Nanobody design against a LytTR family transcriptional regulator

Target, a LytTR family transcriptional regulator from Lacihabitans (possibly one domain of it): MALKNLHIIRNIELDPEDILMFESDVNYSLIWLQNGRKLTVAKTLKQISEIVKDAPFVRVNRQVMLNAFHVKCLGDNTNKQTVELNNGVKITFSRRRAADAQNYIQKYLIN

Starting nanobody, numbered sequentially along the chain: QVQLVESGGGLVQAGGSLRLSCAASGRTSSVRDYGWFRQAPGKEREFVAAITWKTGIEYYADSVKGRFTISRDNAKNTVYLQMNSLKPEDTAVYYCAATSAPDITIPDASDYAYWGQGTQVTVSS

In silico complex, binder last:
């Protein structure tokens, strides 16, 4: 495995393209990498969003901020509350965030 | 402290479908991830799919994407694996697994602490 544990402080860099999403846990955030590895980091999603602001991360619910570059498709025509990533990961939008997040993601779908 | 019991295995013709169930009991409130693994005769255990307890995030092995769907029923503490378009190479014993650890490698069986007894799935041509 070429990736290293994330040390949020200056000694460790992750390529944003390798990151699928960030998931908030009570006292930590988890970094989901393309290879299925999860890393812990002692930062909030808000703090992380400032670090990764040049990459197209978007908040989709209270616990998940995903990388729009990795989106394969949005949910079907009967329920638009889900998103599928290229690696097969599926995530549900919060009802409140769905419209804004889908609009953001739509800009990065192939077109 | 977590007990997992699989059911729903059986014999099915290629192209058919089966749904596996994994009932969890015990101290399930600490479980973060549930997964399905499978093992064919003479082969190593292979990751199939996983789902996060709280957020419902699904993760799939490449070999099953588009054919298998993992889901959960929170009220029943049960995880399901819907297997469609089954192929003879899907023949295996399927195991339910669970972990309470936060920083795992999802496809890595060694990161899962709790295992069911397995259920046999046989796909005939």
């Amino acid at each position: 495995m070429a990736l290293k544990n994330l040390h949020i402080i200056r000694n460790i860099e992750l390529d944003p393209e390798d990151i699928l999403m960030f998931e908030s846990d009570v006292n930590y955030s988890l970094i989901w990498l393309q290879n299925g590895r999860k890393l812990t980091v002692a930062k909030t999603l808000k703090q992380i969003s400032e670090i990764v602001k040049d990459a197209p991360f978007v908040r989709v619910n209270r616990q998940v901020m995903l990388n729009a570059f990795h989106v394969k498709c949005l949910g079907d025509n009967t329920n638009k509350q889900t998103v599928e990533l290229n690696n097969g990961v599926k995530i549900t939008f919060s009802r409140r965030r769905a419209a804004d997040a889908q609009n953001y993601i739509q800009k990065y779908l192939i077109n | 402290q977590v007990q997992l019991v699989e059911s729903g295995g059986g014999l099915v013709q290629a192209g058919g479908s089966l749904r596996l169930s994994c009932a969890a009991s015990g101290r399930t409130s600490s479980v973060r991830d549930y997964g399905w693994f499978r093992q064919a005769p003479g082969k190593e255990r292979e990751f199939v799919a996983a789902i996060t307890w709280k957020t419902g995030i699904e993760y799939y092995a490449d070999s099953v994407k588009g054919r298998f769907t993992i889901s959960r029923d929170n009220a029943k503490n049960t995880v399901y694996l819907q297997m469609n378009s089954l192929k003879p190479e899907d023949t295996a014993v399927y195991y339910c697994a669970a972990t309470s650890a936060p920083d795992i490698t999802i496809p890595d069986a060694s990161d899962y602490a709790y295992w069911g007894q397995g259920t046999q799935v046989t796909v005939s041509s």

All structures and changes in binding here come from computation, not measurement.

Round 1. Q: What does changing proline 107 to asparagine in the binder's CDR3 do? A: Predicted affinity is higher, and this becomes the working design. Pro107 rests against target Gly36, whereas Asn107 only grazes target Asn35. Elsewhere in the binder, Ile106 loses contact with target Lys38, but Asp103 gains hydrogen bonds to target Arg37 and Thr40. Removing the rigid proline may let the loop settle more favorably.

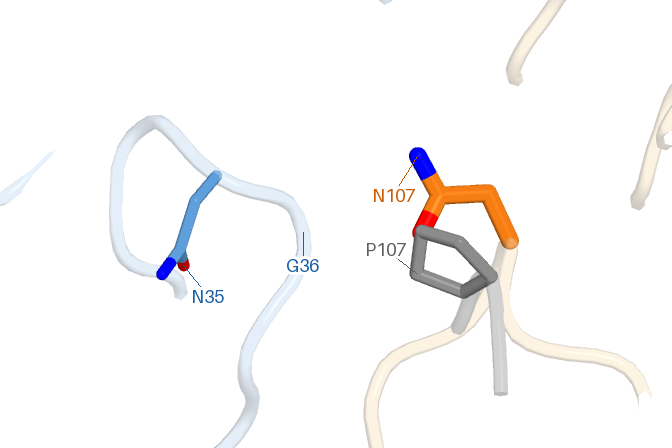
Proline 107 to asparagine near target Asn35 and Gly36, with the old side chain gray, the new one orange and target residues blue. Dashes in these pictures mark polar contacts in a single prediction; the discussion ignores those that don't recur across predictions.

Round 2. Q: What about lysine 54 to arginine in CDR2, with aspartate 103 to glutamate in CDR3? A: The pair outperforms the working design in silico and is carried forward. Lys54 hardly reaches the target, while Arg54 forms a salt bridge with target Asp25 and a hydrogen bond to the backbone of target Ser24. The longer Glu103 gives up the bond to target Arg37, keeps those to Thr40 and adds packing against Leu39. Either mutation could be responsible.

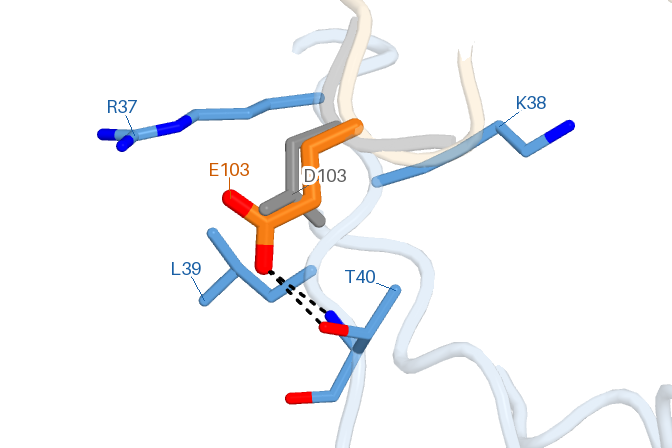
Aspartate 103 to glutamate beside target Arg37, Lys38, Leu39 and Thr40.

Round 3. Q: How does glutamate 103 to methionine fare? A: The modelled interaction gets much weaker, so Glu103 stays. Methionine still lies against target Leu39 and Thr40, but the hydrogen bonds to Thr40 vanish, as does binder Pro102's contact with it. Packing alone seems a poor substitute for the carboxylate's polar bonds.

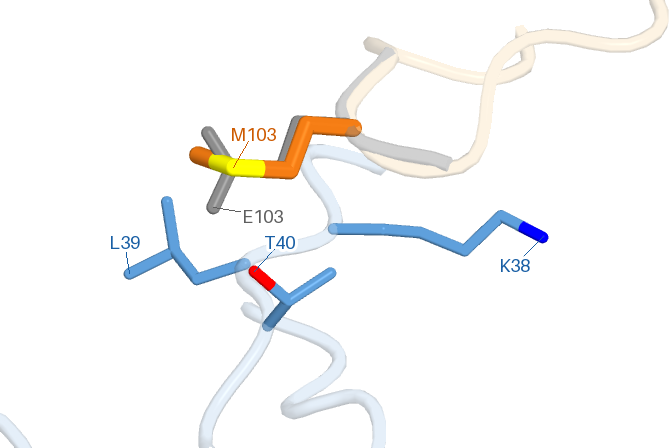
Glutamate 103 to methionine beside target Lys38, Leu39 and Thr40.

Round 4. Q: What follows from isoleucine 104 to glutamine in CDR3? A: The variant is inferior by the score and is dropped. Both residues make the same backbone-to-backbone hydrogen bond with target Lys38, so the contacts do not explain the loss. Isoleucine, branched close to the backbone, may help hold the loop in an extended shape.

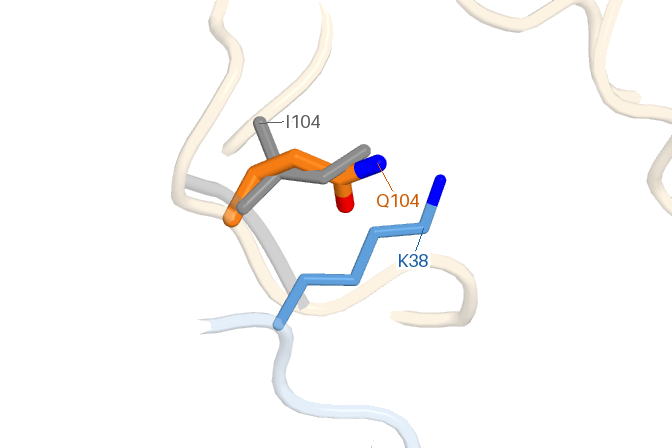
Isoleucine 104 to glutamine beside target Lys38.

Round 5. Q: What if CDR3 takes isoleucine 104 to leucine and isoleucine 106 to methionine? A: Predicted affinity is far lower, and both isoleucines remain. The backbone bonds to target Lys38 and Gly36 survive. Met106 still meets target Trp32 but shifts its other packing from Gly36 to Lys38. Binder Tyr59 picks up target Gly36, and binder Ile57 loses target Ile91. Side-chain shape may matter here, though the mutations' effects cannot be separated.

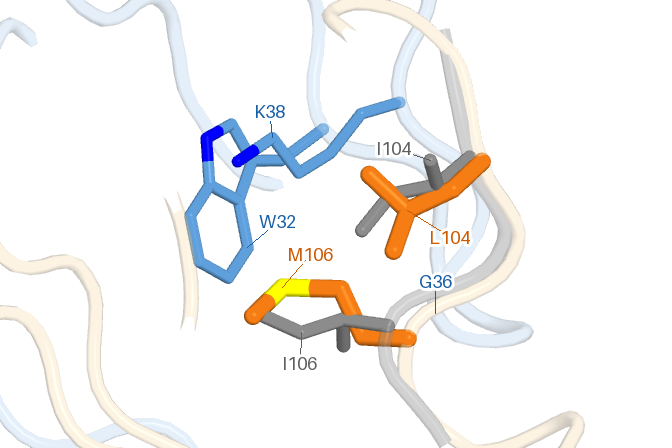
Isoleucine 104 to leucine and isoleucine 106 to methionine near target Trp32, Gly36 and Lys38.

Round 6. Q: How do arginine 54 to lysine in CDR2 and threonine 105 to glutamate in CDR3 compare with the working design? A: They underperform it by a wide margin in silico and are discarded. Lys54 lacks arginine's salt bridge to target Asp25 and its bond to Ser24. Glu105 only skims target Gly36 and Arg37, where threonine sits snugly. Either loss could contribute.

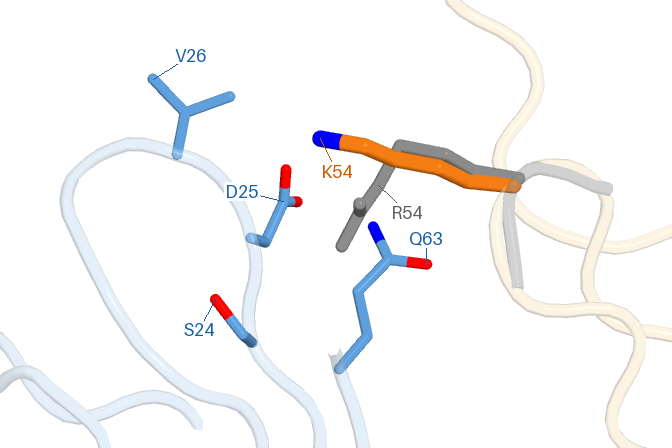
Arginine 54 to lysine near target Ser24, Asp25, Val26 and Gln63.

Round 7. Q: What does isoleucine 106 to leucine do alone? A: The modelled interaction weakens, so Ile106 is retained. Leucine keeps the contact with target Trp32 and the backbone bond to Gly36. Like methionine, it leans on target Lys38 instead of Gly36, which binder Tyr59 now touches. Since leucine and isoleucine are isomers, the branching pattern probably decides the fit.

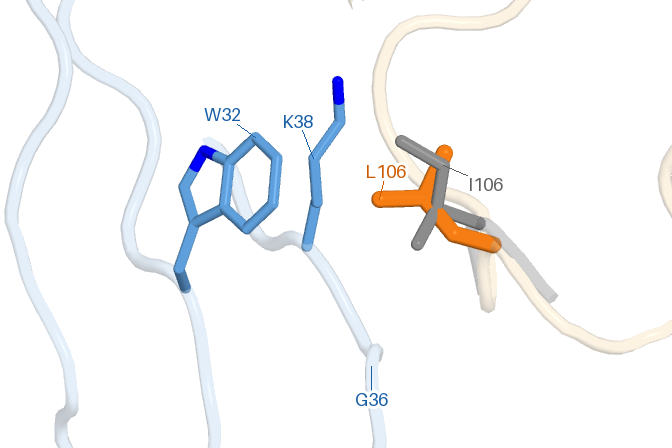
Isoleucine 106 to leucine among target Trp32, Gly36 and Lys38.

Round 8. Q: What comes of threonine 55 to histidine in CDR2? A: It is far inferior by the score and is not kept. Histidine preserves the hydrogen bond to target Glu23 and the packing against Glu23 and Gln63. Farther off, binder Tyr59 and Lys65 gain contacts, but binder Ile57 loses target Val64, Pro102 loses target Thr40, and Tyr60 loses its backbone bond to target Gly88. The bulkier ring may nudge the nanobody out of position.

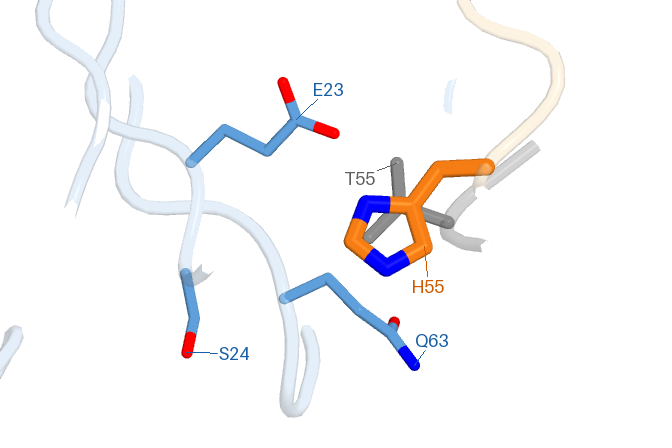
Threonine 55 to histidine beside target Glu23, Ser24 and Gln63.

Round 9. Q: What about isoleucine 104 to histidine with asparagine 107 to tyrosine, both in CDR3? A: Predicted affinity falls sharply, and the working design stands. His104 keeps its backbone bond and adds packing on target Lys38, which binder Glu103 also now touches. Tyr107 lies against target Asn35 and Gly36 and bonds to Asn35's backbone. Binder Thr105 loses target Arg37, but these mostly added contacts do not explain the drop.

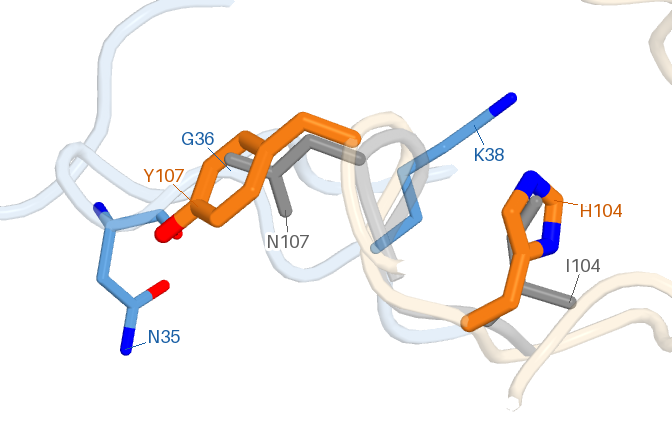
Isoleucine 104 to histidine and asparagine 107 to tyrosine near target Asn35, Gly36 and Lys38.

Round 10. Q: How does CDR2 respond to threonine 52 to asparagine plus glutamate 58 to glutamine? A: The pair greatly underperforms in silico and is set aside. In the working design, Thr52 rests on target Trp32, and Glu58 lies against target Lys90, backbone bonded to backbone. The variant cannot be placed reliably, so its contacts are unknown. Losing threonine's methyl group or the negative charge near the lysine might be the cause.

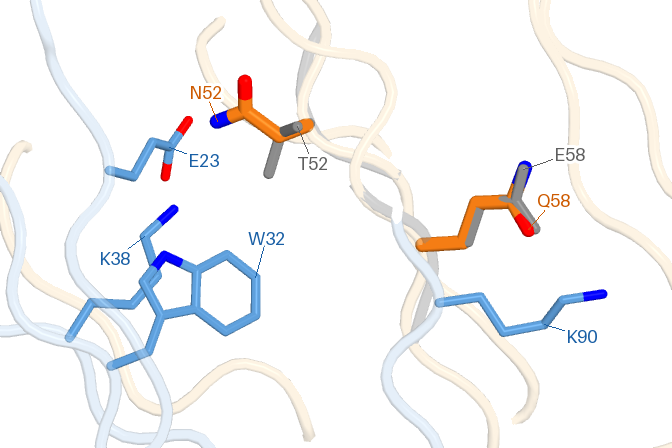
Threonine 52 to asparagine and glutamate 58 to glutamine, overlaid on the working design's pose near target Glu23, Trp32, Lys38 and Lys90.

Round 11. Q: What happens with arginine 54 to serine and threonine 55 to serine in CDR2? A: The modelled interaction gets stronger, making this the working design. Ser54 trades arginine's links to target Asp25 and Ser24 for a hydrogen bond to target Gln63. Ser55 keeps threonine's bond to target Glu23 and its packing. Smaller side chains may seat the loop more comfortably, though neither mutation can be credited alone.

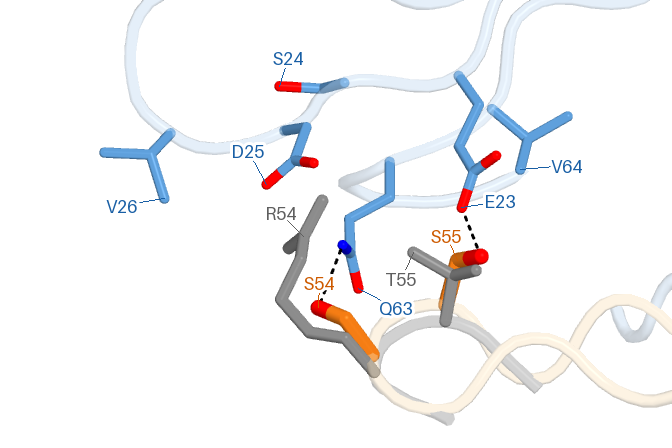
Arginine 54 to serine and threonine 55 to serine near target Glu23, Ser24, Asp25 and Gln63.

Round 12. Q: What is the effect of serine 54 to alanine? A: Predicted affinity is lower, so Ser54 stays. Without a hydroxyl, alanine cannot hydrogen-bond to target Gln63 and merely brushes it. This suggests that serine offers a useful bond as well as small size.

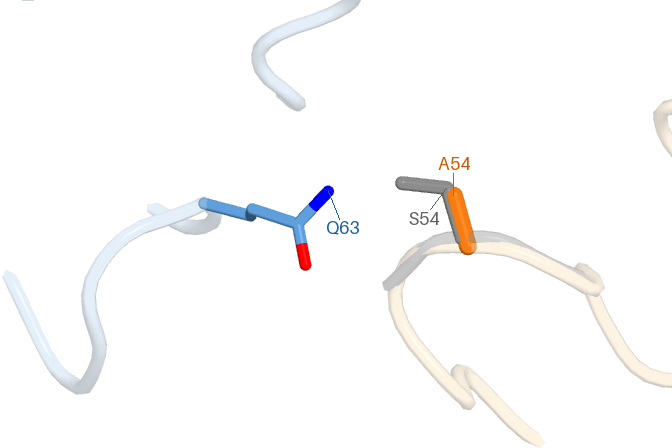
Serine 54 to alanine beside target Gln63.

Round 13. Q: And serine 55 to asparagine? A: By the score it is much inferior, and Ser55 remains. Asparagine still bonds to target Glu23 but no longer packs against it. Binder Lys65 gains a bond to target Asn87's backbone, while binder Ser54 loses its bond to target Gln63, and binder Tyr59 and Tyr60 lose their hold on target Gly88. As with histidine, a larger residue appears to disturb its neighbors.

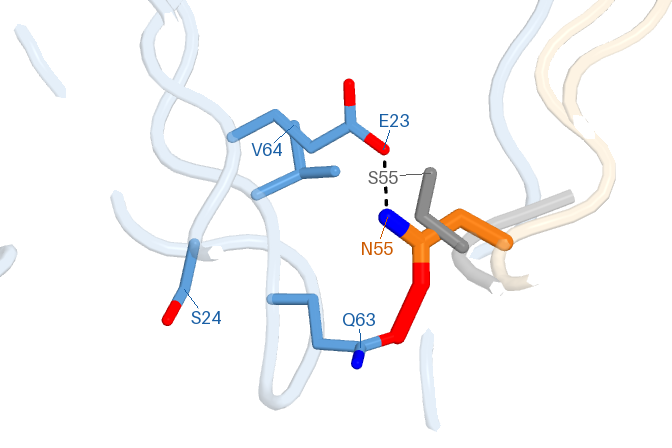
Serine 55 to asparagine near target Glu23, Ser24, Gln63 and Val64.

Round 14. Q: What results from aspartate 33 to serine in CDR1 with tyrosine 59 to arginine in CDR2? A: The variant underperforms in silico and is dropped. Uncharged Ser33 forfeits the salt bridge to target Lys38. Arg59 keeps tyrosine's contact with target Val89 but swaps packing on Asn87 and Gly88 for a bond to Asn87's backbone. The lost bridge is a plausible cause, but it is not tested alone.

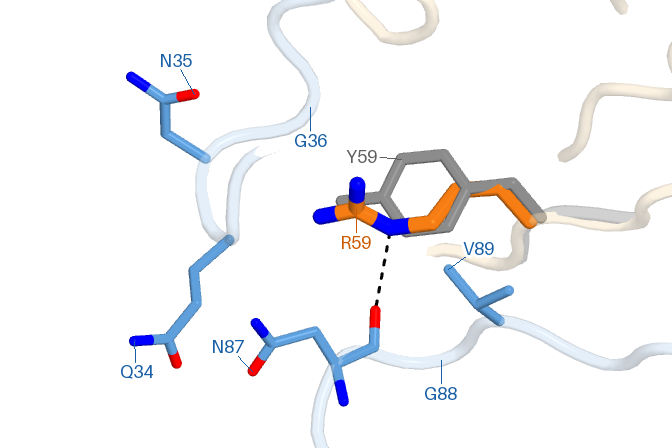
Tyrosine 59 to arginine near target Asn87, Gly88 and Val89.

Round 15. Q: Where does glutamate 103 to threonine in CDR3 lead? A: To a weaker modelled interaction, so Glu103 is kept. Threonine scarcely reaches target Leu39 and Thr40, and the hydrogen bonds to Thr40 disappear. Although polar, it is probably too short to stand in for the carboxylate.

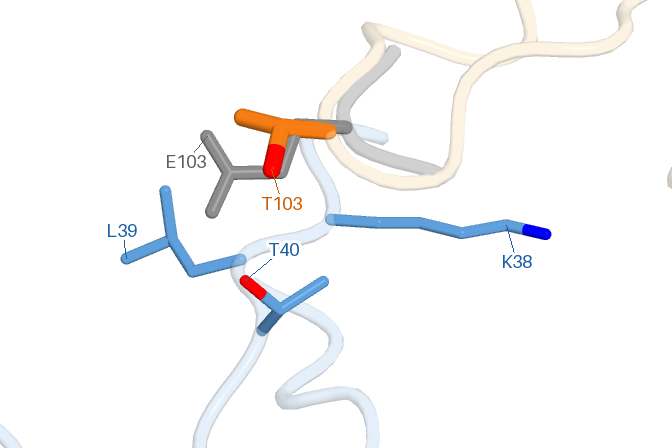
Glutamate 103 to threonine beside target Lys38, Leu39 and Thr40.

Round 16. Q: What about arginine 32 to lysine in CDR1 with serine 55 to histidine in CDR2? A: Predicted affinity is much lower, and neither mutation is adopted. Lys32 keeps the salt bridge to target Asp25 but loses arginine's bond to target Tyr28. His55 still touches target Glu23 and Gln63 but loses the bond to Glu23. Binder Lys65 gains a bond to target Asn87, while binder Ser54, Ile57 and Tyr59 shed contacts. This echoes round 8, though Lys32 may share the blame.

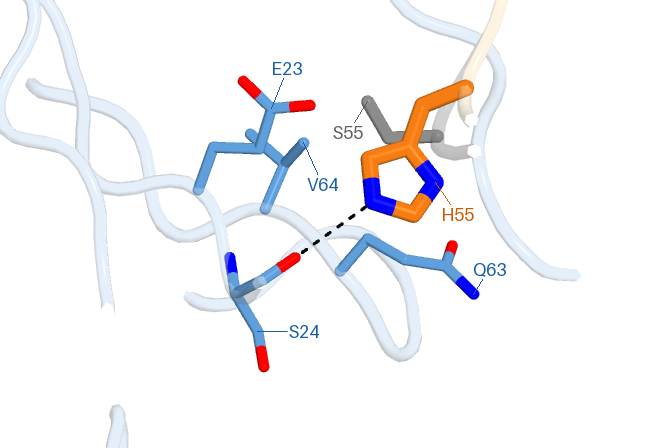
Serine 55 to histidine near target Glu23, Ser24, Gln63 and Val64.

Round 17. Q: How does tyrosine 59 to alanine in CDR2 turn out? A: It is about level by the score, and the working design keeps Tyr59. The ring covers target Asn87, Gly88 and Val89, whereas alanine makes only glancing contact. That packing apparently adds little, which points tentatively to Ser33 in round 14, although arginine could carry its own penalty.

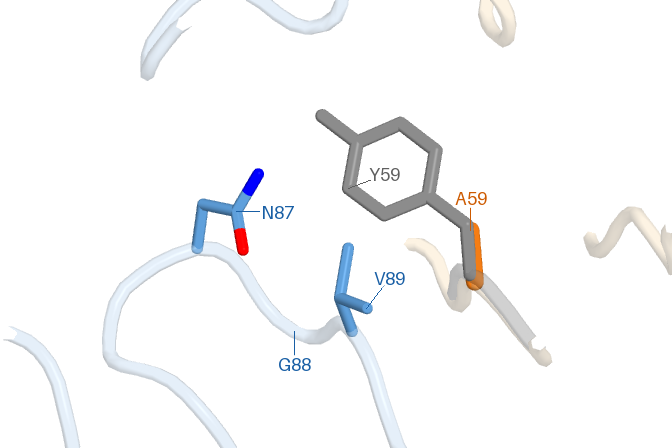
Tyrosine 59 to alanine beside target Asn87, Gly88 and Val89.

Round 18. Q: What do serine 54 to asparagine in CDR2 and isoleucine 106 to phenylalanine in CDR3 do together? A: The modelled interaction becomes far weaker, and both are discarded. Asn54 loses the bond to target Gln63. Phe106 retains contact with target Trp32 and the backbone bond to Gly36, but no longer nestles against Gly36. Each loss resembles an earlier setback, so both may contribute.

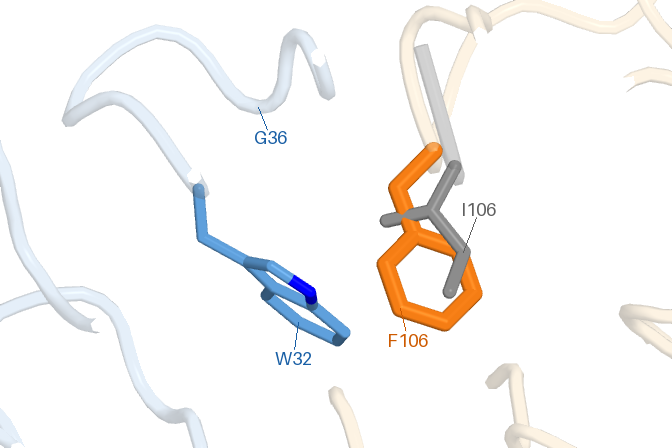
Isoleucine 106 to phenylalanine beside target Trp32 and Gly36.

Round 19. Q: What follows from aspartate 33 to leucine in CDR1 with isoleucine 104 to arginine in CDR3? A: The variant heavily underperforms in silico, leaving the working design unchanged. Asp33 and Ile104 both engage target Lys38, by a salt bridge and a backbone bond respectively. No trustworthy arrangement emerges for the variant. Removing a negative charge and adding a positive one near this lysine may be unfavorable.

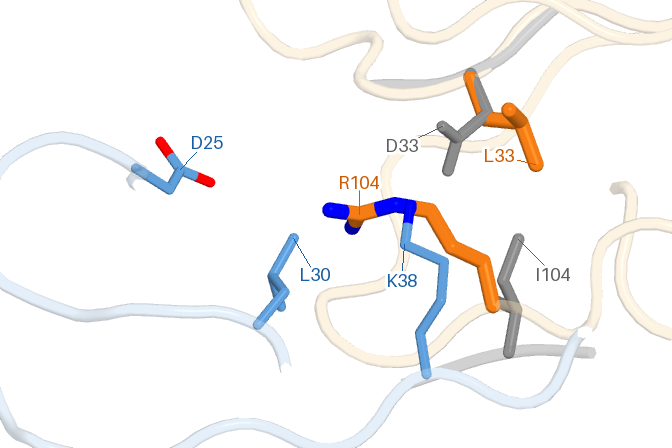
Aspartate 33 to leucine and isoleucine 104 to arginine, overlaid on the working design's pose near target Asp25, Leu30 and Lys38.

The best design overall comes from round 11: QVQLVESGGGLVQAGGSLRLSCAASGRTSSVRDYGWFRQAPGKEREFVAAITWSSGIEYYADSVKGRFTISRDNAKNTVYLQMNSLKPEDTAVYYCAATSAPEITINDASDYAYWGQGTQVTVSS

It differs from the start by lysine 54 to serine, threonine 55 to serine, aspartate 103 to glutamate and proline 107 to asparagine. Its predicted affinity is far higher, and its interface is modelled with confidence.

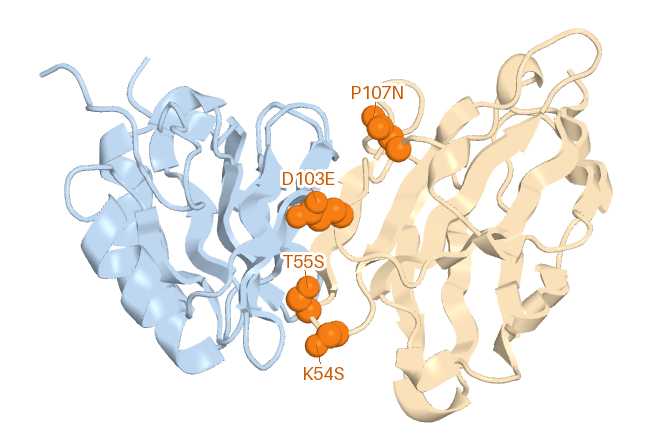
The final complex, with the target pale blue, the binder pale orange and side chains that differ from the start as orange spheres.

Q: What does this target want from a binder? A: In CDR3, the predictions favor backbone pairing with the target strand at Gly36 and Lys38, through isoleucines at binder positions 104 and 106, the latter resting on target Trp32. They also favor an acidic residue at 103 that hydrogen-bonds to target Thr40, and asparagine over proline at 107.

In CDR2, they favor small hydroxyl-bearing side chains at 54 and 55, facing target Gln63 and Glu23. Binder Ile57, never varied, sits against target Met21, Trp32, Val64 and Ile91, while binder Glu58 and framework Tyr60 pair backbones with target Lys90 and Gly88. The ring of binder Tyr59 appears dispensable. Binder Thr52 and Thr105, and the CDR1 salt bridges from Arg32 to target Asp25 and Asp33 to target Lys38, look worth keeping, though they are altered only in paired mutations.

The predictions disfavor larger residues at binder position 55, removing the hydroxyl of Ser54 or the carboxylate of Glu103, and replacing Ile104 or Ile106, even where the backbone bonds survive.